What makes a nanobody fit a MarR family regulator, one mutation at a time

The target is a DNA-binding MarR family transcriptional regulator, a bacterial protein or one domain of it. The binder is a nanobody, a single antibody domain that meets its target mainly through three loops, CDR1, CDR2 and CDR3. Every structure and every outcome here comes from computation, not from an experiment. Residues are numbered straight along each chain, not by an antibody scheme.

Target sequence: MTPLLERLGALVHQSVRDDAARHGLLPIHVLVLGYLARANRYSDLPIAIAEYFGITRGTVSQSLAVLEGKGLLVKEPDERHGRRIHLRMTRAGRAVLNDSWTQRIEQELTSLAPGAAALEESLHGVLVTLQRLNGRRPFGVCSQCAHFLREPRGARCGLTGEALATEQTLKICREWTAAAGEAA
Starting nanobody sequence: QVQLQESGGGLVQPGGSLRLSCAASGRIFKKSPMSWFRQAPGKEREFVAVAYGNGRGTFYADSVQGRFTVSRDDAKNTVYLQMNSLKPEDTAVYYCAIISPYYSGAGYFYWGQGTQVTVSA

Predicted starting complex, target first:
């Protein structure tokens, strides 16, 4: 099984490299943009990127400088936490992700024979195992988090006490916590 | 494999009603959110409503709150969107989406083909 995972990983990275080259970018730049498309407001921070990809804060800072300099994202200070910087993709940044090799490969994977959902479940199990063995933080979908609280007029995070915008509930969070009997 | 088919779109006068259905033809995750999105000509696709799984409720975009109702029938693998008090600005192609409960999160991983709703004055 391990040799299959190694070969699959290499081919996926090749697709990302090809996408990056088309935009004058490195693979990490495209991966960071893809991450930001999925990250909630608690996870659109430089530290969350470092945790997600297992790279240094310095590498993240260099990558963000390139992306900002090319107009693909902007840095926005947090109103409540002055040292915290949020990252927001521009329209140009989102355009890098459109019609990518990664997006096209995803379309092919979803057209696989019966069992695509079972395959995704098995791959998720592999991911969780690797995260545990490597001491990595488990990211997960906000609406699946143990701290997700539904209210009559919306949703609230039980960890932060803050109201959650609808789109934020469908994104991944670095503070994600498994509910009993559920996984990320 | 999950395959999604929307139905129930059509032409309606302002103030009218339509009910959209989205049937899944494969296995879906009980905890997966089932959502509706729409895309008007020349605009980006936008969120409309979500029925969260595992008893976690529903949620709506501000523009449709109080007029639209989303519901799901897990036994039939179907999500519905009841649209009342329709306005010309509700004119769009409506897509259903089932979200992986797992890691990929950016993804309304399984998308339908869409159904046209036209509200003409």
């Amino acid at each position: 099984m391990t040799p299959l995972l190694e070969r699959l990983g290499a081919l996926v990275h090749q697709s990302v490299r090809d996408d990056a080259a088309r935009h004058g970018l490195l693979p990490i730049h495209v991966l960071v943009l893809g991450y930001l498309a999925r990250a909630n407001r608690y996870s659109d921070l430089p530290i969350a990127i470092a945790e997600y990809f297992g790279i240094t804060r310095g590498t993240v800072s260099q990558s963000l400088a390139v992306l900002e300099g090319k107009g693909l994202l902007v840095k926005e200070p947090d109103e409540r936490h002055g040292r915290r910087i949020h990252l927001r993709m521009t329209r140009a940044g989102r355009a890098v992700l459109n019609d990518s090799w990664t997006q096209r490969i995803e379309q092919e994977l979803t057209s696989l024979a019966p069992g695509a959902a079972a395959l995704e479940e098995s791959l998720h199990g592999v991911l969780v195992t690797l995260q545990r063995l490597n001491g990595r933080r488990p990211f997960g979908v906000c609406s699946q988090c143990a701290h997700f609280l539904r209210e009559p007029r919306g949703a609230r995070c039980g960890l932060t006490g803050e109201a959650l915008a609808t789109e934020q509930t469908l994104k991944i969070c670095r503070e994600w916590t498994a509910a009993a009997g559920e996984a990320a | 494999q999950v395959q999604l088919q929307e139905s129930g779109g059509g032409l309606v006068q302002p103030g009218g009603s339509l009910r959209l259905s989205c049937a899944a033809s494969g296995r879906i995750f009980k905890k997966s959110p089932m959502s509706w999105f729409r895309q008007a000509p020349g605009k980006e696709r936008e969120f409309v409503a979500v029925a969260y799984g595992n008893g976690r409720g529903t949620f709506y975009a501000d523009s449709v709150q109080g007029r639209f109702t989303v519901s799901r029938d897990d036994a039939k693998n179907t999500v519905y969107l009841q649209m009342n008090s329709l306005k010309p600005e509700d004119t769009a192609v409506y897509y259903c989406a089932i979200i992986s409960p797992y890691y990929s999160g950016a993804g309304y991983f399984y998308w339908g083909q869409g159904t046209q709703v036209t509200v003409s004055a």

The site mixes several kinds of chemistry. On the target's helices sit the acidic Glu120 and Glu121, with His124 close by in the chain, then the greasy Leu127 and Leu170, and several arginines. The strands add Phe148 and Arg150, and a loop running from Phe139 to Cys145 offers its backbone as well as its side chains. In the starting model, the binder's CDR2 reaches that loop with Arg56, which also pairs with the target's Glu182, while Phe59 lies against Gly154 and Thr166. Tyr102 in CDR3 covers Glu120, Glu121 and His124. Each step below changes one or two binder residues and is compared with the working design, the best so far.

Assuming the tyrosine 108 to valine variant were built, would it beat the starting design at binding the target? Most likely, yes: the prediction is better binding, and valine is carried forward. Tyr108, in CDR3, has no steady contact with the target, and Val108 only grazes the target's Arg38. Elsewhere in CDR3, Tyr103 now rests on His124. Perhaps a smaller side chain lets the loop settle more easily, but the contacts at 108 itself explain little.

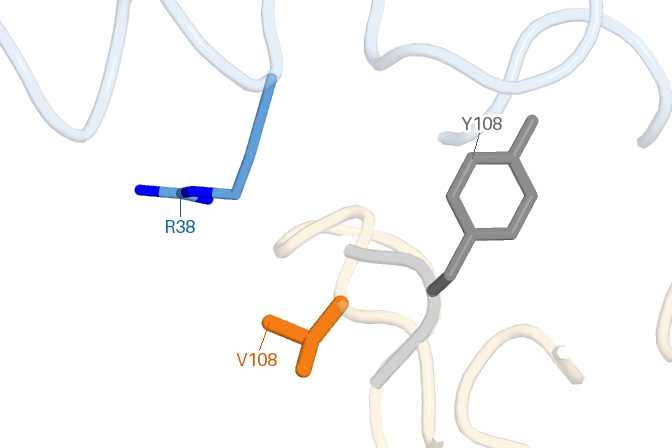
Tyrosine 108 to valine, with the old side chain in gray, the new one in orange and the target's Arg38 in blue. The close-ups each come from a single predicted structure, whose polar contacts are dashed; a bond that most other predictions lack is treated as absent in the text.

Judge the arginine 56 to lysine variant: does predicted binding to the target drop? Yes, it drops, and arginine stays. In the working design, Arg56 in CDR2 hydrogen-bonds to the backbone of Ser143 and Cys145, lies against Gln144 and Phe148, and uses its own backbone to bond to Arg150. With lysine, the model settles on no clear pose, so there are no new contacts to compare. Lysine keeps the positive charge but has fewer hydrogen-bonding groups, which probably makes it a poorer partner for this loop.

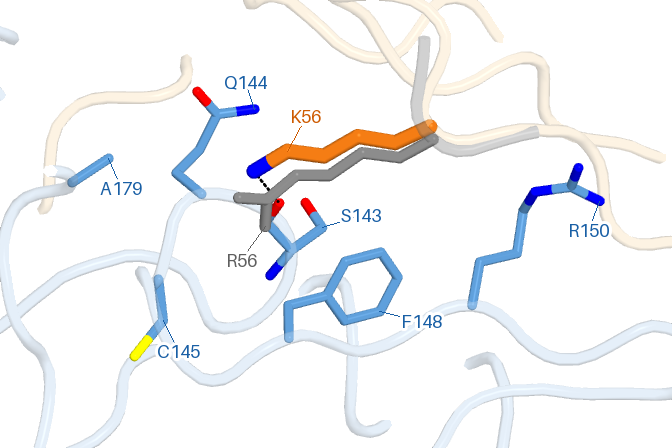
Arginine 56 to lysine, shown with the target's Ser143, Gln144, Cys145, Phe148, Arg150 and Ala179.

Does changing tyrosine 102 to phenylalanine weaken the interaction between the binder and the target? Yes, the model expects a much weaker interaction, and the mutation is dropped. Tyr102 lies against Ala117, Glu120 and Glu121 on the target, and its backbone hydrogen-bonds to His124. Phenylalanine differs only by a missing hydroxyl, and that hydroxyl makes no listed contact. The variant yields no trustworthy pose, and the contacts don't explain so large a loss.

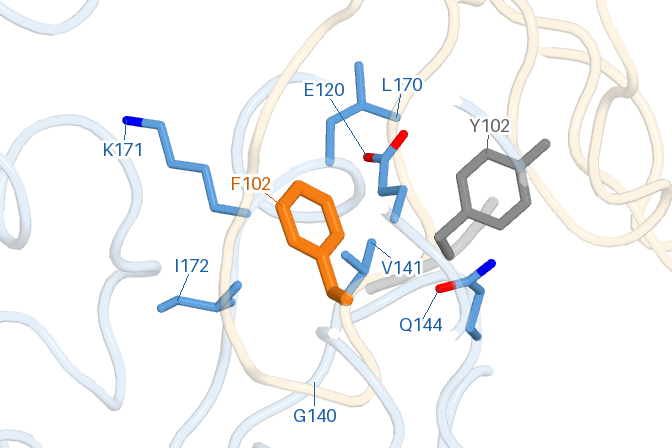
Tyrosine 102 to phenylalanine, laid onto the earlier design's pose, with target residues including Glu120, Val141, Gln144 and Leu170.

Is binding to the target diminished in the variant that joins arginine 56 to glycine with isoleucine 99 to glycine? Yes, by a wide margin in the prediction, and the working design stands. Arg56 brings its bonds and packing to the loop at Ser143 to Cys145, and Ile99 in CDR3 rests on the greasy Val141 and Leu170. Glycine has no side chain to replace either, which likely contributes to the loss. The model finds no dependable pose, and the two mutations can't be judged apart.

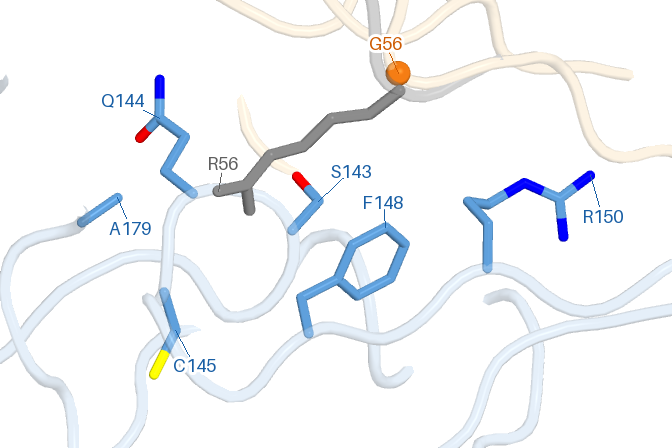
Arginine 56 to glycine, laid onto the earlier design's pose, near the target's Ser143, Gln144, Cys145, Phe148, Arg150 and Ala179.

How do serine 104 to asparagine and glycine 107 to leucine, made together, change binding to the target? They erode it badly, by the model's reckoning, and neither is kept. Both residues are in CDR3 and touch the target only lightly: Ser104 near Gly140, Val141, Gln144 and Ile172, Gly107 near Arg38, Val141 and Ile172. Both replacements are bulkier, and there may be little room for them this close to the target. No reliable pose emerges, so the blame can't be divided.

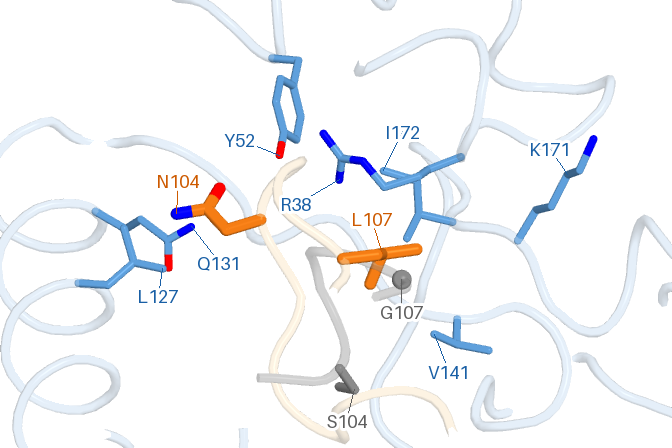
Serine 104 to asparagine and glycine 107 to leucine, laid onto the earlier design's pose, with target residues including Arg38, Leu127, Val141 and Ile172.

True or false: changing alanine 106 to isoleucine makes the binder a weaker binder of the target. False; it is predicted to become a stronger one, and isoleucine joins the working design. Residue 106, in CDR3, hydrogen-bonds to Arg38 through its backbone both before and after. Around it, Tyr103 gains a hydrogen bond to Glu120 but leaves His124 and Leu127, and Ser100 loses its own bond to Glu120. That is a trade rather than a clear gain, so the contacts only partly account for the result.

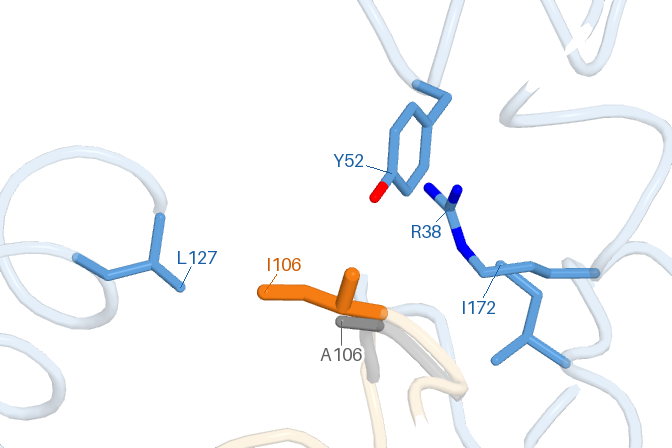
Alanine 106 to isoleucine, shown with the target's Arg38, Tyr52, Leu127 and Ile172.

Suppose phenylalanine 59 to aspartate and tyrosine 102 to phenylalanine were built together: would the variant beat the working design? Most likely, and by a large margin on the prediction, so both are carried forward. Phe59 in CDR2 lay against Gly154 and Thr166; Asp59 still touches Thr166 and adds a salt bridge to Arg150. Opposite charges attract, which plausibly helps. Phe102 keeps the packing on Glu120, Glu121 and His124. Elsewhere, the binder's Glu44 pairs with Arg94, while Arg56 loses its bond to the backbone of Cys145. The pair shares the credit, although phenylalanine 102 alone did badly in an earlier design that also had alanine at 106.

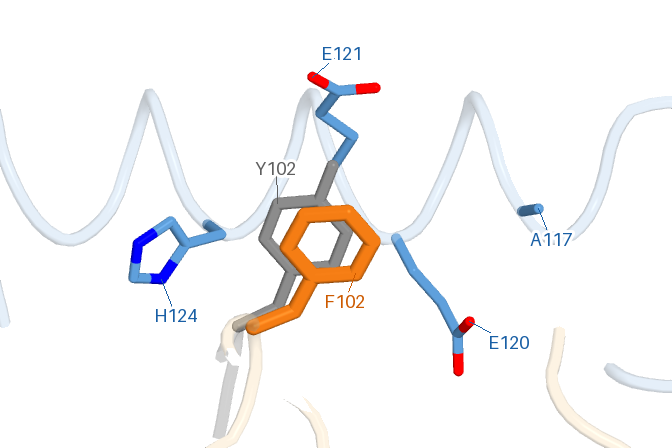
Tyrosine 102 to phenylalanine, shown with the target's Ala117, Glu120, Glu121 and His124.

Judge the glycine 107 to alanine variant: does binding to the target drop? Yes, sharply, according to the model, and glycine is retained. Ala107 grazes Arg38 and Ile172 as glycine did, and now Val141 and Leu170 too. The losses lie nearby in CDR3: Tyr103 gives up its hydrogen bond to Glu120 and its packing there, and Ser104 loses a backbone-to-backbone bond with Val141, while Gly105 forms one with Phe139. Even one extra methyl group may be enough to disturb the loop.

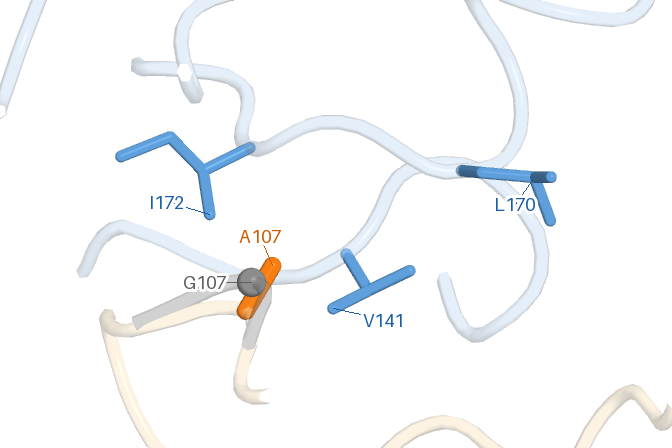
Glycine 107 to alanine, shown with the target's Val141, Leu170 and Ile172.

Does changing phenylalanine 102 to asparagine weaken the interaction between the binder and the target? It does, the model predicts, so phenylalanine stays. Phe102 covers Glu120, Glu121 and His124, and its backbone bonds to His124. Asn102 leaves all three and lies against Val141 instead. New contacts appear, including Ser104 to Gln131 and the backbone of Gly105 to Arg38, but Ser104 loses its backbone bond with Val141. Asparagine is small and polar, and probably can't replace the broad face of an aromatic ring.

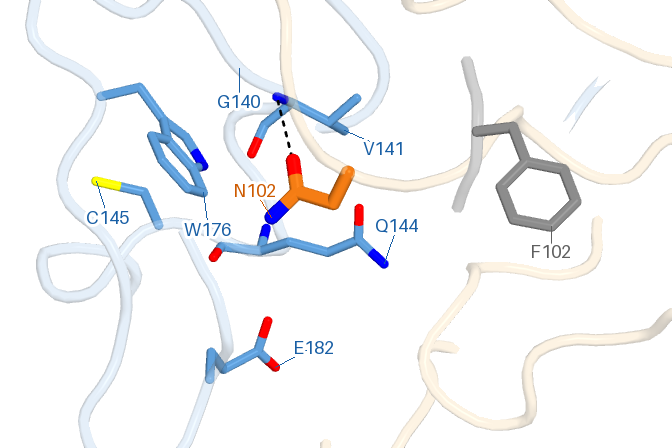
Phenylalanine 102 to asparagine, with the old binder laid onto the new pose, near target residues including Val141, Gln144 and Glu182.

Is binding diminished in the isoleucine 106 to aspartate variant? Yes, the computed loss is large, and isoleucine remains. In the working design, Ile106 lies against Leu127 and its backbone bonds to Arg38. Asp106 turns up beside Leu97 and Gln103, bonding to the latter, and the whole pose shifts. The salt bridges from the binder's Arg27 to Glu121 and from its Glu44 to Arg94 both disappear. A charged side chain is a poor match for greasy Leu127, which may be why the old arrangement gives way.

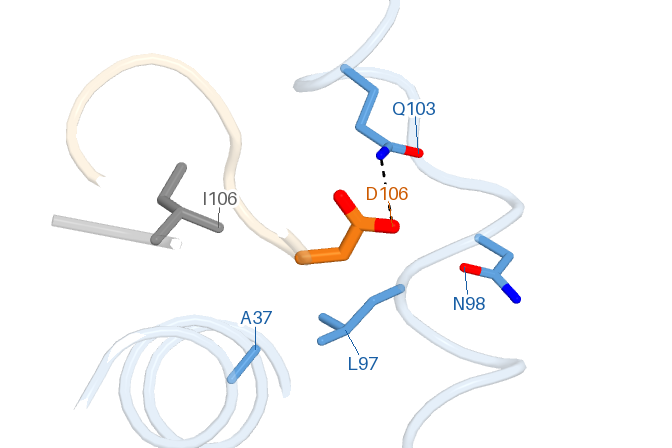
Isoleucine 106 to aspartate, with the old binder laid onto the new pose, near the target's Ala37, Leu97, Asn98 and Gln103.

What do proline 33 to leucine and valine 108 to tyrosine, made together, do to binding? They boost it, on the model's estimate, and both enter the working design. Pro33, in CDR1, touched Gln144 and Leu170; Leu33 keeps to Leu170, a greasy match that may help. Tyr108 restores the starting residue and only brushes Arg38 and Thr102, where valine had packed on Arg38. Val50 now reaches Leu170 as well, and Ser104 hydrogen-bonds to Gln144. Nothing here separates the two mutations.

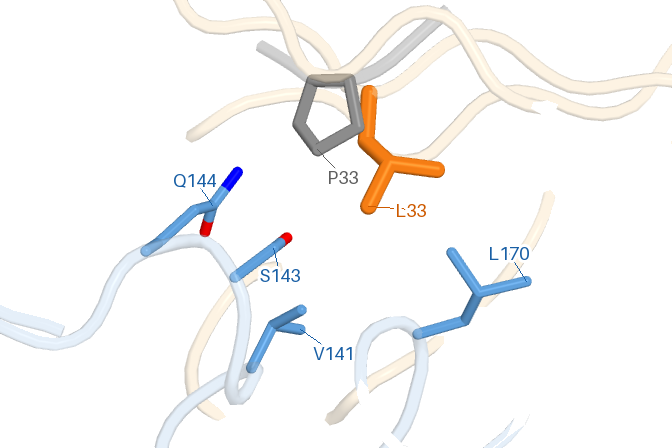
Proline 33 to leucine, shown with the target's Val141, Ser143, Gln144 and Leu170.

True or false: changing phenylalanine 102 to tyrosine makes the binder a weaker one. False; its predicted binding barely moves, and with no gain to bank, phenylalanine stays. Either ring covers Glu120, Glu121 and His124, and tyrosine's backbone also bonds to His124. The added hydroxyl finds no listed partner on the target, which fits the even result.

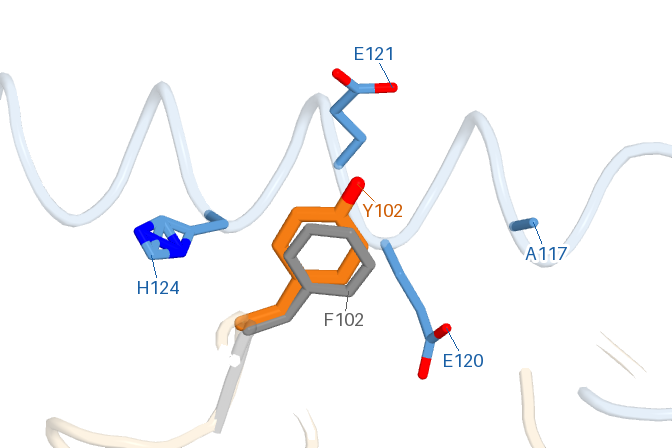
Phenylalanine 102 to tyrosine, shown with the target's Ala117, Glu120, Glu121 and His124.

Would a variant with threonine 58 to alanine and tyrosine 103 to glycine beat the working design? Probably not; it is expected to fall far short, and neither mutation is kept. Residue 58, in CDR2, holds its backbone bond to Arg150 either way. Tyr103 bonds to Glu120 and lies against it, whereas Gly103 hardly meets it. Ser100 picks up a bond to Glu120, and Asp62 a salt bridge to Arg153, but Leu33 loses its packing on Leu170. The missing tyrosine side chain is the likelier cause, though the pair was never split.

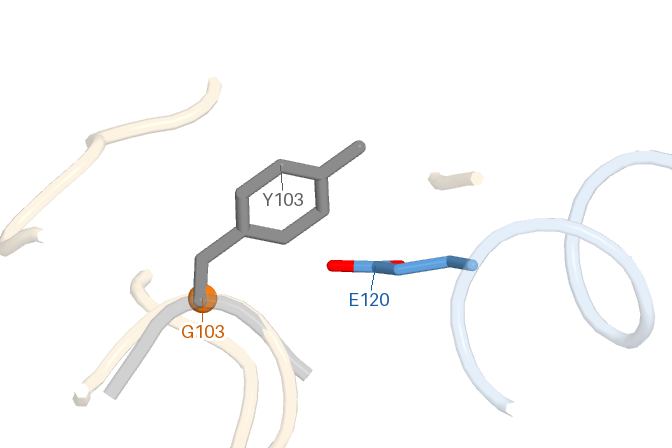
Tyrosine 103 to glycine, shown with the target's Glu120.

Judge the variant with aspartate 59 to tyrosine and isoleucine 99 to tyrosine: does binding drop? Yes, steeply in the prediction, and the working design is unchanged. Asp59 forms the salt bridge to Arg150 and touches Thr166, while Ile99 lightly meets Val141 and Leu170. Tyrosine carries no negative charge to offer Arg150, a plausible part of the loss. No convincing pose comes back, so the share of each mutation is unknown.

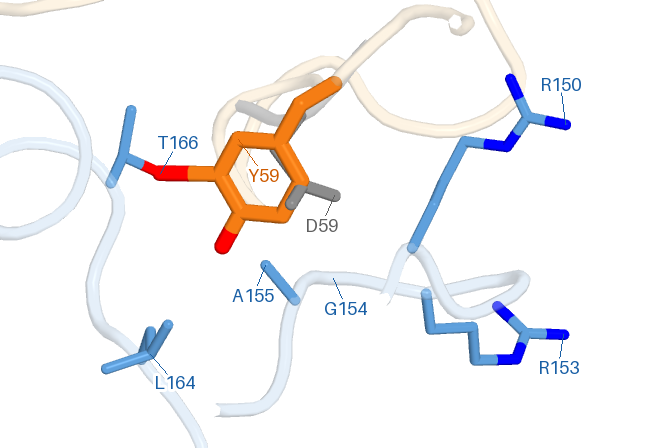
Aspartate 59 to tyrosine, shown with target residues including Arg150, Arg153, Gly154 and Thr166.

Does changing leucine 33 to tryptophan weaken the interaction between the binder and the target? Yes, severely, the model suggests, and leucine stays. Leu33 rests on Leu170. Tryptophan is also greasy but much larger, and may simply not fit the space. The model offers no firm pose that would show where it goes.

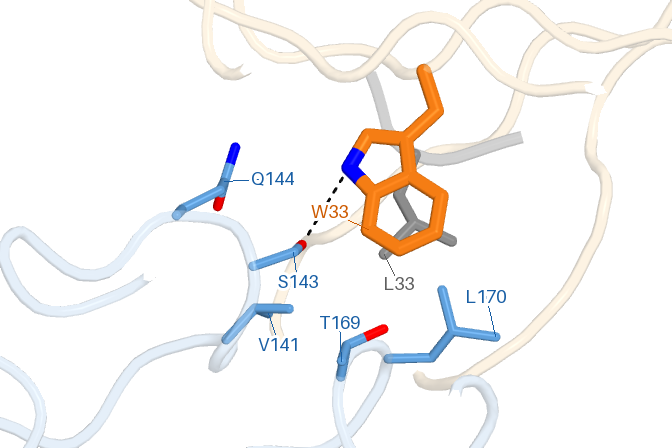
Leucine 33 to tryptophan, shown with the target's Val141, Ser143, Gln144, Thr169 and Leu170.

The best design overall is therefore the one from the step that brought in leucine 33 and returned tyrosine 108. It differs from the start by leucine 33, aspartate 59, phenylalanine 102 and isoleucine 106, and is predicted to bind far better.

Final nanobody sequence: QVQLQESGGGLVQPGGSLRLSCAASGRIFKKSLMSWFRQAPGKEREFVAVAYGNGRGTDYADSVQGRFTVSRDDAKNTVYLQMNSLKPEDTAVYYCAIISPFYSGIGYFYWGQGTQVTVSA

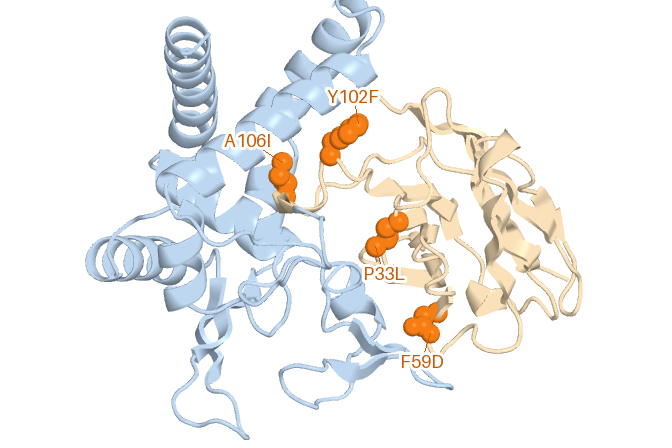
The whole final complex, with the target in pale blue, the binder in pale orange and the side chains that differ from the start as orange spheres.

What does this target want from a binder? The predictions favor arginine at 56, where it can bond to the loop around Ser143; lysine does worse, and glycine fares badly alongside a second change. At 59 they favor a negative charge facing Arg150, though aspartate was only ever tested in company. Position 102 wants an aromatic ring over Glu120, Glu121 and His124. Phenylalanine and tyrosine come out even in the later design, but not in the early one, so the surroundings matter. Tyrosine at 103 appears to serve Glu120.

Near Leu127, position 106 favors a greasy side chain and rejects a charge. Position 33 suits a mid-sized greasy residue against Leu170, not a tryptophan, though leucine arrived with another change. Glycine at 107 is best left alone, since even alanine is costly. Position 108 is less settled: valine helped early, yet tyrosine returned in a better pair. Above all, the predictions advise against bulk where CDR3 runs close to the target, and against giving up the charged and aromatic contacts that hold the two proteins together.